Researcher: The target is beta-2-microglobulin from Xenopus laevis, and the binder is an antibody Fv.

Target sequence: ESNISPPVVKVYTAEPVDFGKTNEVICYVYNYHPPRLEMRLEKNGVEIPDCKQTDPSFQHNWKYYTTKSTHVHIDKGDKVECVVSHNGNPSKKYRLDIF

Starting design: VH: EVQLVQSGAEVKKPGESLKISCKGSGYSFTKYFIGWVRQMPGKGLEWMGIINIKRSRTRYSPSFQGQVTISADKSITTAYLQWSSLKASDTAMYYCARWQIYFPEISEHWGQGTLVTVSS VL: DIVMTQTPLSSPVTLGQPASISCRSSQSLDEDNQYNSLYWLQQRPGQPPRLLIYENFNLYSGVPDRFSGSGAGTDFTLKISRVEAEDVGVYYCMQEDQGLYTFGGGTKVEIK

A model of the two together, with the target as the first chain:
């Protein structure tokens, strides 16, 4: 028996953001079912190409997780977002908290 | 080995200033945040705020905004919690903790605590 | 402001028996698909807190598998399947929302 479970989305960097440099940005999406999910990373509204993405993997609780990551140049004022669509639903944007 | 070592216990009077410290070692200090947590006698934990060491940027709980200052000195791998004018209600144990910003496994290391007593 | 309410305040438990600790948030923690930003910490007497469970149900490294987390929305539970003497202490839930953190009030587990 399976119920639809919406994804939980975390957007973060491997280390504190270093402006004017290349940073590893990670979008971690988990706790979702069914495994039908599309995701992309964007900088200032433009898709970042050639991201690495893992295949959906099964969690202990019958739900899935996946990760998409990239190395991207970040300057002060940039907006970095992960865009996720689950199970054919309209996409949602999740903004990297550049603190 | 990752360690956070806090400054010793303090006994103060209302109105006095205080700056307590949290020295990190065994890791790259600027790659993590340091968070501060208050625990009043016999009470639970309260999150006070965090500092991004690399960028010297702070984020405070609304309850503590304007009440304390969180800062750091990268050259001696030390974070600070500071009051300009202590109140009796500031009597508490204060913990620092390494606060993480990456992948869902949280790697937390806590200092031993600093007891601050403010007696009127 | 998200308020985290824990029950019970105190949970006396016989050694070897299960314990269950509840945490309720004032708002759904799955708003904007951010649910499961819930953590459980343990504070043994006289010690700093330590992380037990991150993101609702993931055991932190070195935590025994007798601990488990569950729940969704506004209702979350920490279970200890078989309480041992070393499990005495106060347990806190903690939530994260937009880089701000809030603790529950704590639940004391003690051996009766």
């Amino acid at each position: 028996e399976s119920n639809i479970s919406p994804p939980v989305v975390k957007v973060y960097t491997a280390e504190p953001v270093d402006f004017g440099k290349t940073n590893e940005v990670i979008c971690y999406v988990y706790n979702y079912h069914p495994p039908r999910l599309e995701m992309r990373l964007e900088k200032n509204g433009v898709e970042i190409p050639d991201c690495k993405q893992t295949d959906p993997s099964f969690q202990h609780n019958w739900k899935y997780y996946t990760t998409k990551s990239t190395h991207v140049h970040i300057d002060k004022g940039d907006k970095v977002e992960c865009v996720v669509s689950h199970n054919g639903n309209p996409s949602k944007k999740y903004r990297l908290d550049i603190f | 080995e990752v360690q956070l070592v806090q400054s010793g216990a303090e006994v103060k009077k209302p109105g006095e200033s205080l700056k307590i410290s949290c020295k990190g070692s065994g890791y790259s200090f600027t790659k993590y945040f340091i968070g501060w947590v208050r625990q009043m006698p016999g009470k639970g934990l309260e999150w006070m705020g965090i500092i991004n060491i690399k960028r010297s940027r702070t984020r405070y709980s609304p309850s503590f905004q304007g009440q304390v200052t969180i800062s750091a000195d990268k050259s001696i791998t030390t974070a600070y919690l500071q009051w300009s004018s202590l109140k009796a209600s500031d009597t508490a144990m204060y913990y620092c903790a390494r606060w993480q910003i990456y992948f869902p496994e949280i790697s937390e290391h806590w200092g031993q605590g600093t007891l601050v007593t403010v007696s009127s | 402001d998200i308020v985290m309410t824990q029950t019970p305040l105190s949970s006396p438990v016989t050694l070897g028996q299960p314990a269950s600790i509840s945490c309720r948030s004032s708002q759904s923690l799955d708003e904007d698909n951010q649910y499961n930003s819930l953590y459980w910490l343990q504070q043994r007497p006289g010690q700093p807190p330590r992380l037990l469970i991150y993101e609702n149900f993931n055991l932190y490294s070195g935590v025994p598998d007798r601990f488990s987390g569950s729940g969704a929305g506004t209702d979350f539970t920490l279970k200890i399947s078989r309480v041992e003497a070393e499990d005495v202490g106060v347990y806190y839930c903690m939530q994260e929302d937009q880089g701000l953190y809030t603790f529950g009030g704590g639940t004391k587990v003690e051996i009766k």

How does the starting design sit?

Modeller: Every structure and binding outcome here comes from computation rather than experiment. Numbering is sequential along each chain; antibody residues carry VH or VL, and all others are the target's.

VH Phe33, Ile50, Asn52 and Arg59 gather around the target's terminal Phe99. VH Lys31 forms a salt bridge with target Glu15, and VH Arg59 another with target Asp97. CDR-H3 lies against the strand residues Tyr12 and Tyr28, while VL Ser37 and Glu55 make polar contacts with target Lys10.

Researcher: In terms of binding, is VH F33Y, in CDR-H1, an improvement or a regression?

Modeller: A predicted improvement, and it becomes the reference, the design that further swaps build on. Both rings rest against target Pro16 and Phe99. Tyrosine keeps that aromatic fit and adds a hydroxyl, but no new contact explains the gain.

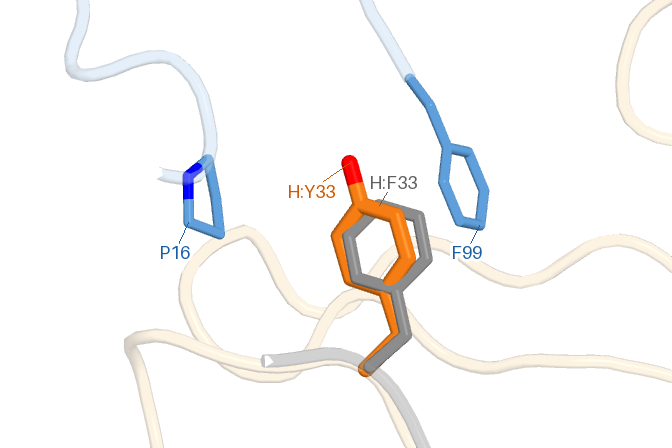
VH F33Y, with the old side chain gray, the new one orange, and target Pro16 and Phe99 blue. In every panel, a dashed line is a polar contact in that particular model; some don't hold up in repeat predictions, and the text doesn't count them.

Researcher: Does VL Q34N, in CDR-L1, reduce affinity for the target?

Modeller: No, predicted affinity stays about level, so the reference stands. In the reference, the glutamine lies against target Tyr94; the shorter asparagine only grazes Val8, Val9 and Lys10. New CDR-H3 contacts with Ala14, Asp97 and Phe99 may compensate.

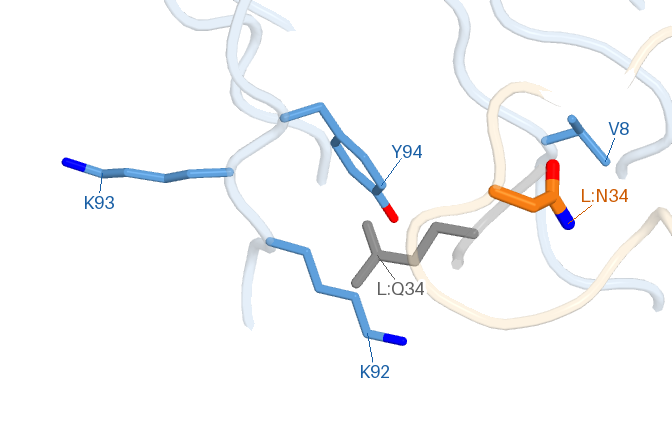
VL Q34N with target Val8, Lys92, Lys93 and Tyr94.

Researcher: Is VH I51W, in CDR-H2, a gain-of-affinity swap?

Modeller: No, computed affinity is essentially unchanged, and the swap is dropped. Isoleucine hardly reaches target Phe99, and tryptophan finds no lasting contact, so the extra bulk probably adds little to the interface.

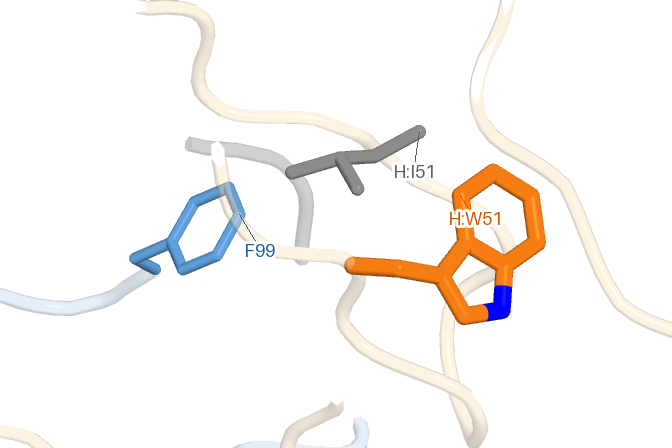
VH I51W with target Phe99.

Researcher: Is VH R55N, also in CDR-H2, an improvement or a regression?

Modeller: Neither; it is predicted to perform on par, and arginine stays. Asparagine gives up packing against target Phe19, but keeps the hydrogen bond to the Phe99 backbone and adds one to the Val17 backbone, plausibly an even trade.

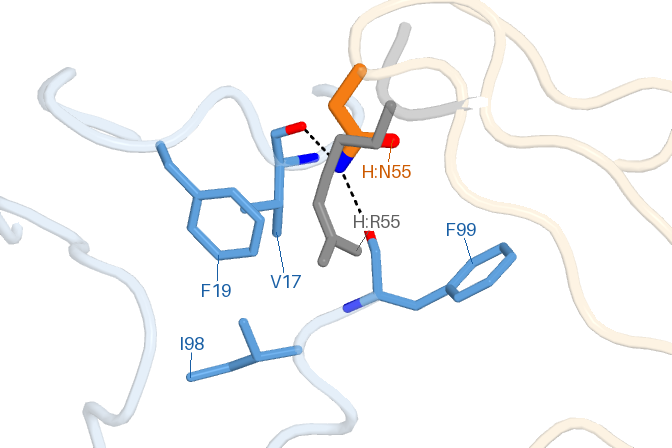
VH R55N with target Val17, Phe19, Ile98 and Phe99.

Researcher: Does VH I34M/K54R/F103P, spanning all three VH loops, reduce affinity?

Modeller: No, it raises predicted affinity, and this design becomes the reference. VH Arg54 keeps the lysine's hydrogen bond to the target Pro16 backbone, and now lies against Glu15 and Asp18, forming a salt bridge with Glu15. Its broad, positive guanidinium group suits that acidic loop.

VH Pro103 retains packing against target Tyr12 but loses the phenylalanine's backbone hydrogen bond there and its contacts with Lys10 and Tyr28. VH position 34 makes no stable contact either way. The arginine is the likeliest contributor, though the swaps are not separated.

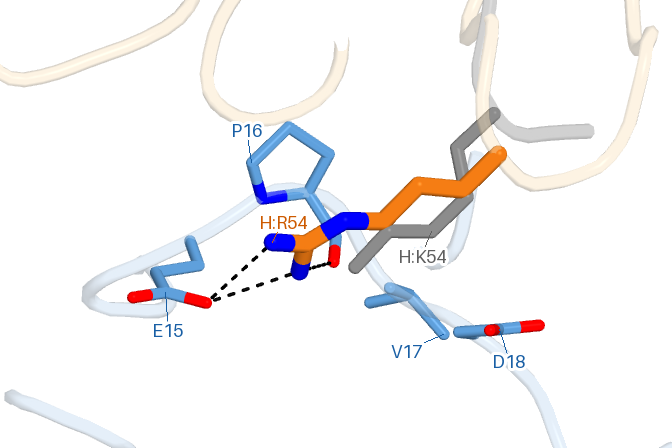
VH K54R with target Glu15, Pro16, Val17 and Asp18.

Researcher: Is VH R54I a gain-of-affinity swap?

Modeller: No, it reduces modelled affinity, so arginine stays. Isoleucine still touches target Asp18, but its hydrocarbon side chain can form neither the Glu15 salt bridge nor the hydrogen bond to the Pro16 backbone. That suggests these polar interactions matter.

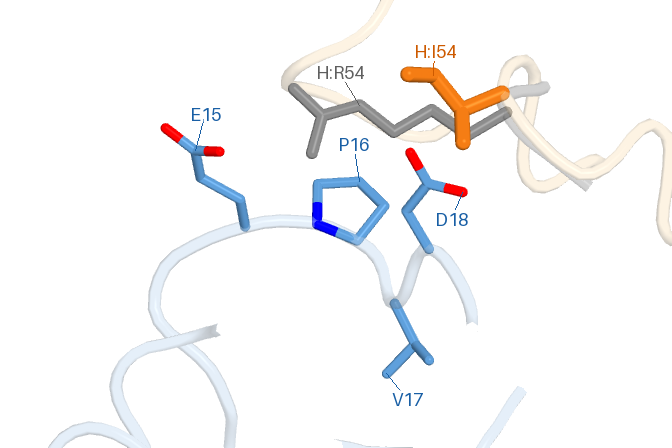
VH R54I with the target loop from Glu15 to Asp18.

Researcher: Is VH I51L an improvement or a regression over the reference?

Modeller: Neither; predicted binding is comparable, and the swap is not kept. Leucine, like isoleucine, only brushes target Phe99. With tryptophan also tolerated, this position seems peripheral.

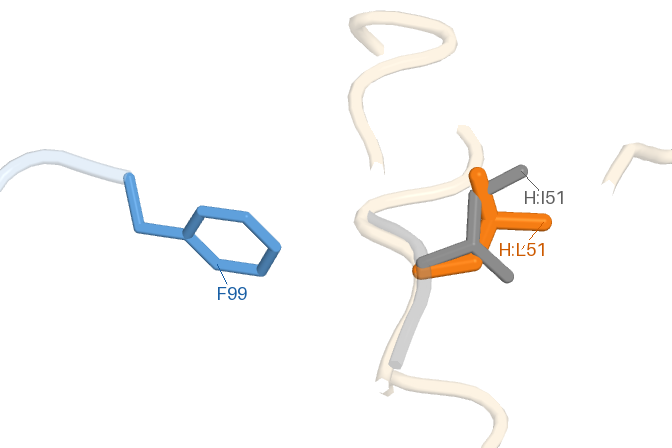
VH I51L with target Phe99.

Researcher: Does VH K31M, in CDR-H1, reduce affinity?

Modeller: No, it leaves computed affinity much as it is, and the reference stands. Methionine keeps the packing against target Glu15 but loses the salt bridge. That charge pair appears dispensable, perhaps because VH Arg54 also pairs with the same glutamate.

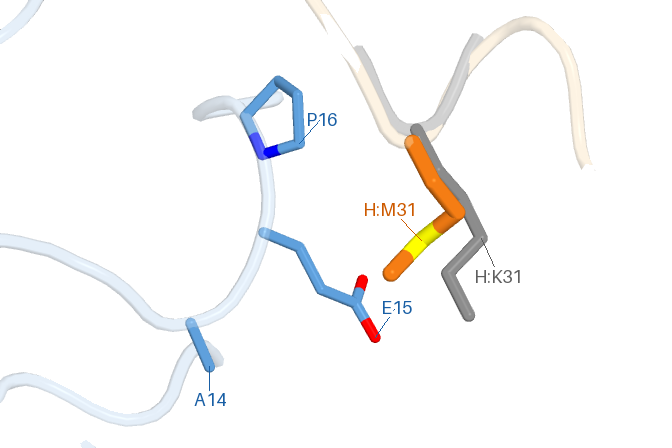
VH K31M with target Ala14, Glu15 and Pro16.

Researcher: Is VH R55Q a gain-of-affinity swap?

Modeller: No, expected affinity is about the same, so arginine remains. In this reference it runs along target Val17, Asp18 and Phe19 and hydrogen-bonds to the Phe99 backbone. Glutamine still touches Asp18 and Phe19, bonding instead to Asp18 and the Phe19 backbone. The site seems to accept several polar arrangements.

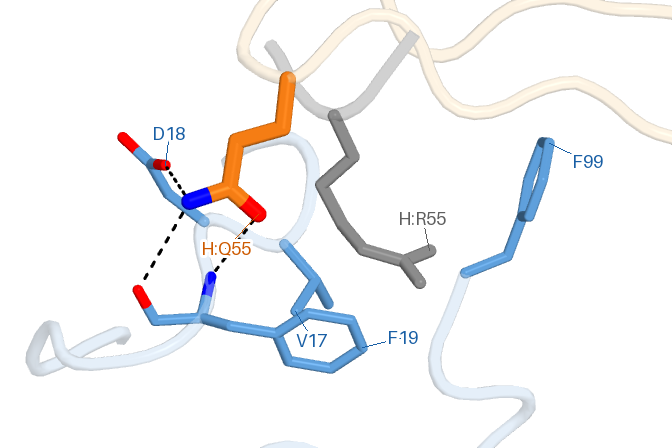
VH R55Q with target Val17, Asp18, Phe19 and Phe99.

Researcher: Is VH Y102P with VL N36S/N58I an improvement or a regression?

Modeller: Neither; it is modelled on par and is not carried forward. In CDR-H3, proline keeps the tyrosine's contact with target Tyr12 but loses Lys10 and Tyr28. Its neighbours may compensate, as VH Ile101 reaches target Thr13 and VH Pro103 reaches target Lys10. The VL positions, in CDR-L1 and CDR-L2, have little or no contact before or after.

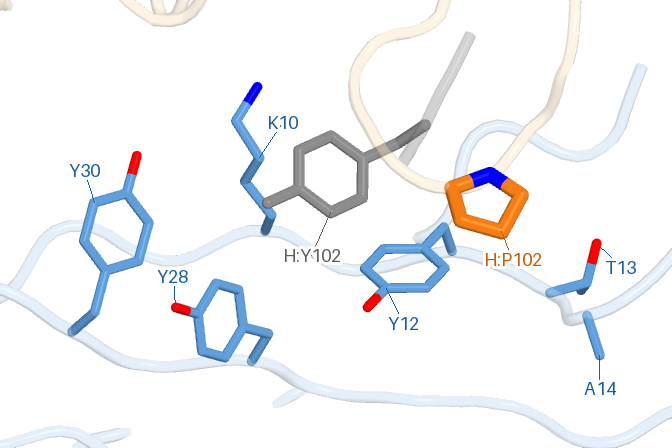
VH Y102P with target residues including Lys10, Tyr12 and Tyr28.

Researcher: Does VH Y102N with VL N33D/Q98G reduce affinity?

Modeller: Yes, predicted affinity falls, and the reference stands. VH Asn102 keeps only target Tyr12. In CDR-L1, VL Asp33 loosens the asparagine's packing against target Tyr94, and in CDR-L3, VL Gly98 loses a faint contact with target Asp97. Proline at VH 102 sheds the same contacts in a design that holds level, so the missing ring alone may not explain the fall.

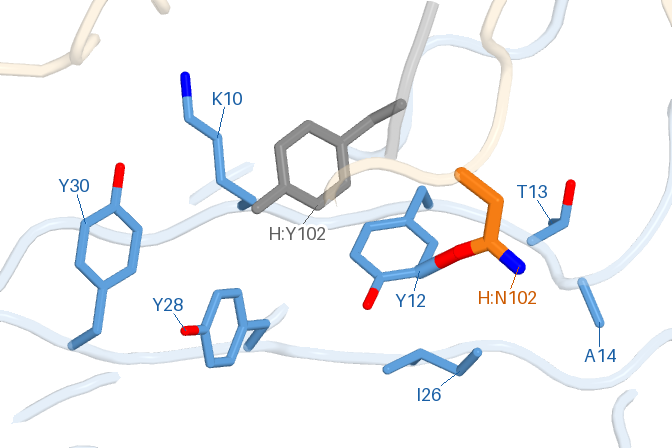
VH Y102N with target residues including Lys10, Tyr12 and Tyr28.

Researcher: Is VL Q34M a gain-of-affinity swap?

Modeller: No, it lowers computed affinity and is dropped. Glutamine here rests against target Pro6, whereas methionine has no settled partner, and VH Tyr102 loses target Lys10. Since asparagine is tolerated, a polar amide may suit this position, although its shifting contacts leave the reason uncertain.

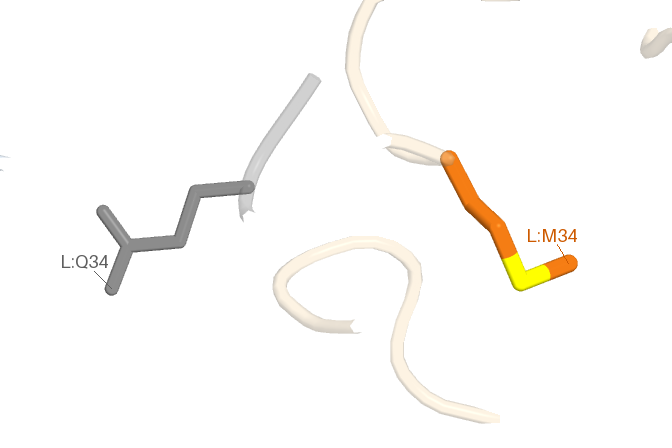
VL Q34M, with the old binder laid onto the new pose and no target residue close enough to draw.

Researcher: Is VL G99F, in CDR-L3, an improvement or a regression?

Modeller: A slight predicted improvement, and it becomes the reference. Glycine only skims target Asp97, while the new ring packs against the target's own Phe99. Adding a hydrophobic surface beside a residue already held by VH plausibly explains the small gain.

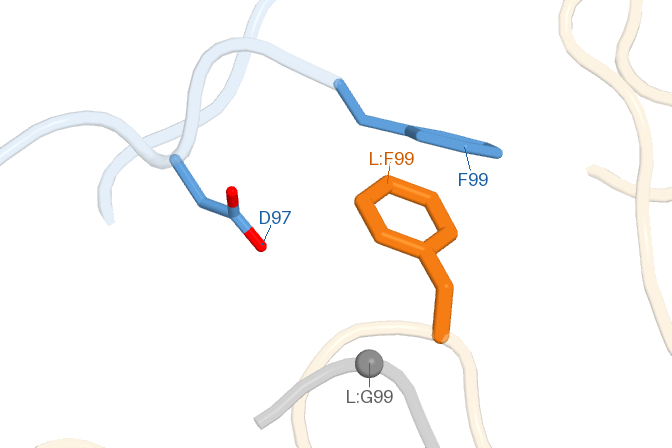
VL G99F with target Asp97 and Phe99, the old binder laid onto the new pose.

Researcher: On this reference, does VH R55N reduce affinity?

Modeller: No, modelled affinity again holds about level, and arginine stays. Asparagine gives up packing against target Val17 and Asp18, but still touches Phe19 and hydrogen-bonds to the Val17 and Phe99 backbones. A positive charge seems unnecessary here.

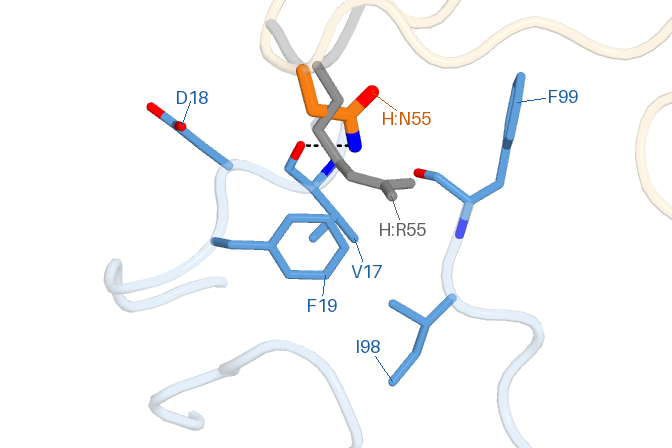
VH R55N with target Val17, Asp18, Phe19, Ile98 and Phe99.

Researcher: Does VH R55Y with VL N36W/F99Y bring a gain in affinity?

Modeller: No, it reduces predicted affinity and is set aside. VH Tyr55 lies against target Val17 and Phe19 but loses Asp18 and the hydrogen bond to the Phe99 backbone. VL Trp36 trades packing against target Val8 for a backbone hydrogen bond to Lys10, while VL Tyr99 keeps target Phe99 and adds Asp97. The tolerated residues at VH 55 all make hydrogen bonds, so that loss may matter, but either VL swap could contribute.

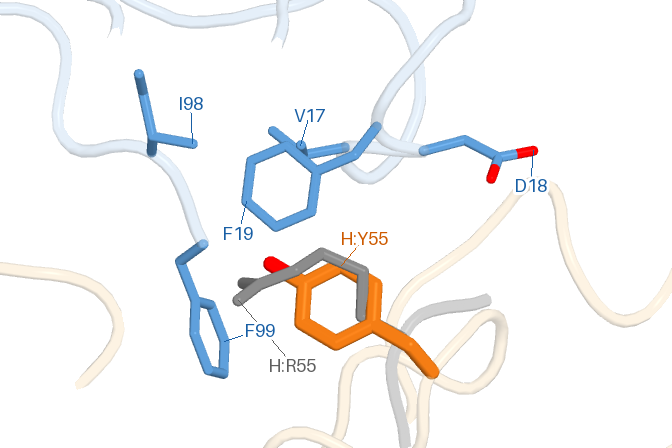
VH R55Y with target Val17, Asp18, Phe19, Ile98 and Phe99.

Researcher: Is VH K31H/N52L/Y102M an improvement or a regression?

Modeller: A large predicted regression, so the reference stands. The pose shifts, VH His31 loses target Glu15, and VH Met102 keeps target Tyr12 but loses Lys10. In CDR-H2, VH Leu52 touches target Pro16 and Phe99 but cannot replace the asparagine's hydrogen bonds to the Val17 and Phe99 backbones. Other designs tolerate changes at VH 31 and 102, which casts suspicion on the leucine without isolating it.

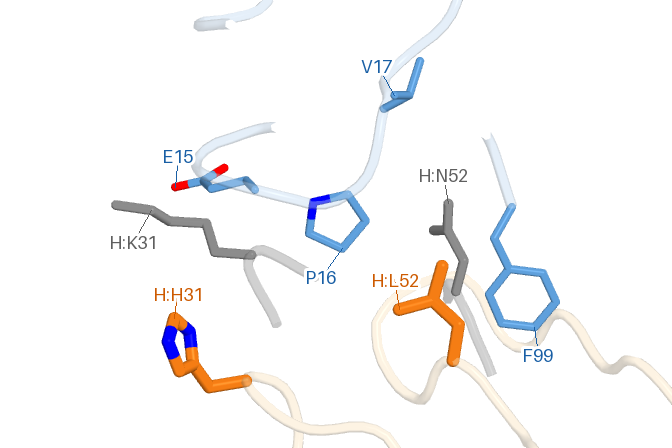
VH K31H/N52L with target Glu15, Pro16, Val17 and Phe99.

Researcher: Does VH T30W with VL S37E/F57Y reduce affinity?

Modeller: Yes, computed affinity drops, and none of the swaps is kept. In CDR-L1, VL Glu37 replaces the serine's hydrogen bond to target Lys10 with one to Tyr30, touching both but forming no salt bridge. In CDR-L2, VL Tyr57 loses the phenylalanine's packing against target Gln59 and His60 and only grazes Asn61. VH position 30 scarcely reaches target Pro16 either way, so the VL swaps look the likelier causes, though VH Arg54 also loses its hold on that proline.

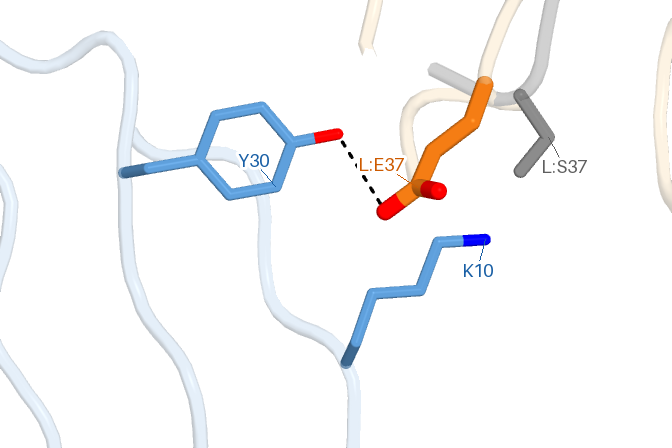
VL S37E with target Lys10 and Tyr30.

Researcher: Is VH I50F/R57M/R59K, all in CDR-H2, a gain-of-affinity combination?

Modeller: No, it lowers expected affinity, and the reference stays. All three positions still touch target Phe99, and lysine preserves the Asp97 salt bridge, so their own contacts do not explain the drop. Elsewhere, VH Arg54 and Arg55 lose some packing along the target's acidic loop, suggesting a disturbed fit.

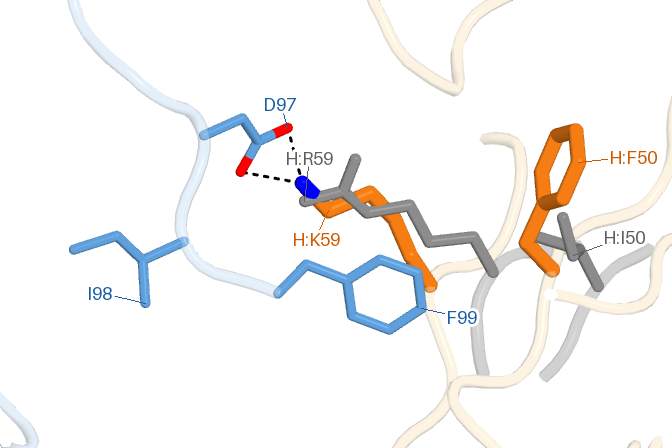
VH I50F/R59K with target Asp97, Ile98 and Phe99.

Researcher: Which design is best overall?

Modeller: The one carrying VH F33Y/I34M/K54R/F103P and VL G99F. It is predicted to bind far better than the start, with a confidently modelled interface.

Final design: VH: EVQLVQSGAEVKKPGESLKISCKGSGYSFTKYYMGWVRQMPGKGLEWMGIINIRRSRTRYSPSFQGQVTISADKSITTAYLQWSSLKASDTAMYYCARWQIYPPEISEHWGQGTLVTVSS VL: DIVMTQTPLSSPVTLGQPASISCRSSQSLDEDNQYNSLYWLQQRPGQPPRLLIYENFNLYSGVPDRFSGSGAGTDFTLKISRVEAEDVGVYYCMQEDQFLYTFGGGTKVEIK

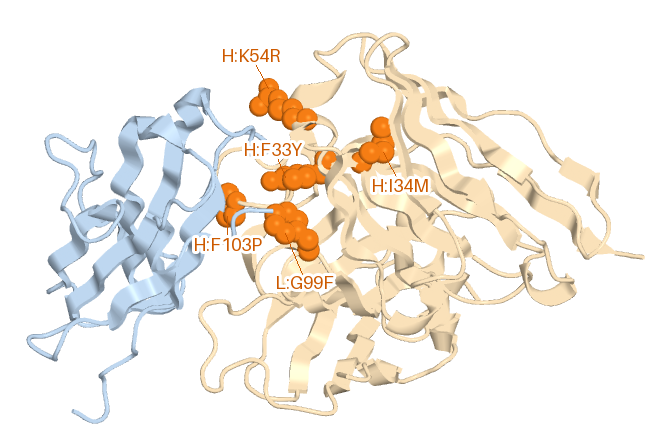
The whole final complex, with the target pale blue, the binder pale orange, and side chains that differ from the start as orange spheres.

Researcher: What does this target want from a binder?

Modeller: The predictions favor surrounding target Phe99 with aromatic rings at VH 33 and VL 99, alongside VH Ile50, Arg57 and Arg59, the last also pairing with target Asp97. At the acidic loop from Glu15 to Phe19, they favor charge and hydrogen bonding: arginine at VH 54, probably asparagine at VH 52, and a donor such as arginine, asparagine or glutamine at VH 55.

Along the strands, the favored design keeps CDR-H3 against target Tyr12, the small VL Ser37 bonded to target Lys10, and VL Phe57 against target Gln59 and neighbouring His60. VH 31 and 51 allow some variation.

The predictions argue most directly against isoleucine at VH 54 and methionine at VL 34. Less certainly, because the swaps come in groups, they disfavor replacing the hydrogen-bonding residues at VH 52, VH 55 and VL 37 with hydrophobic or bulkier ones, or rebuilding the CDR-H2 surface around target Phe99.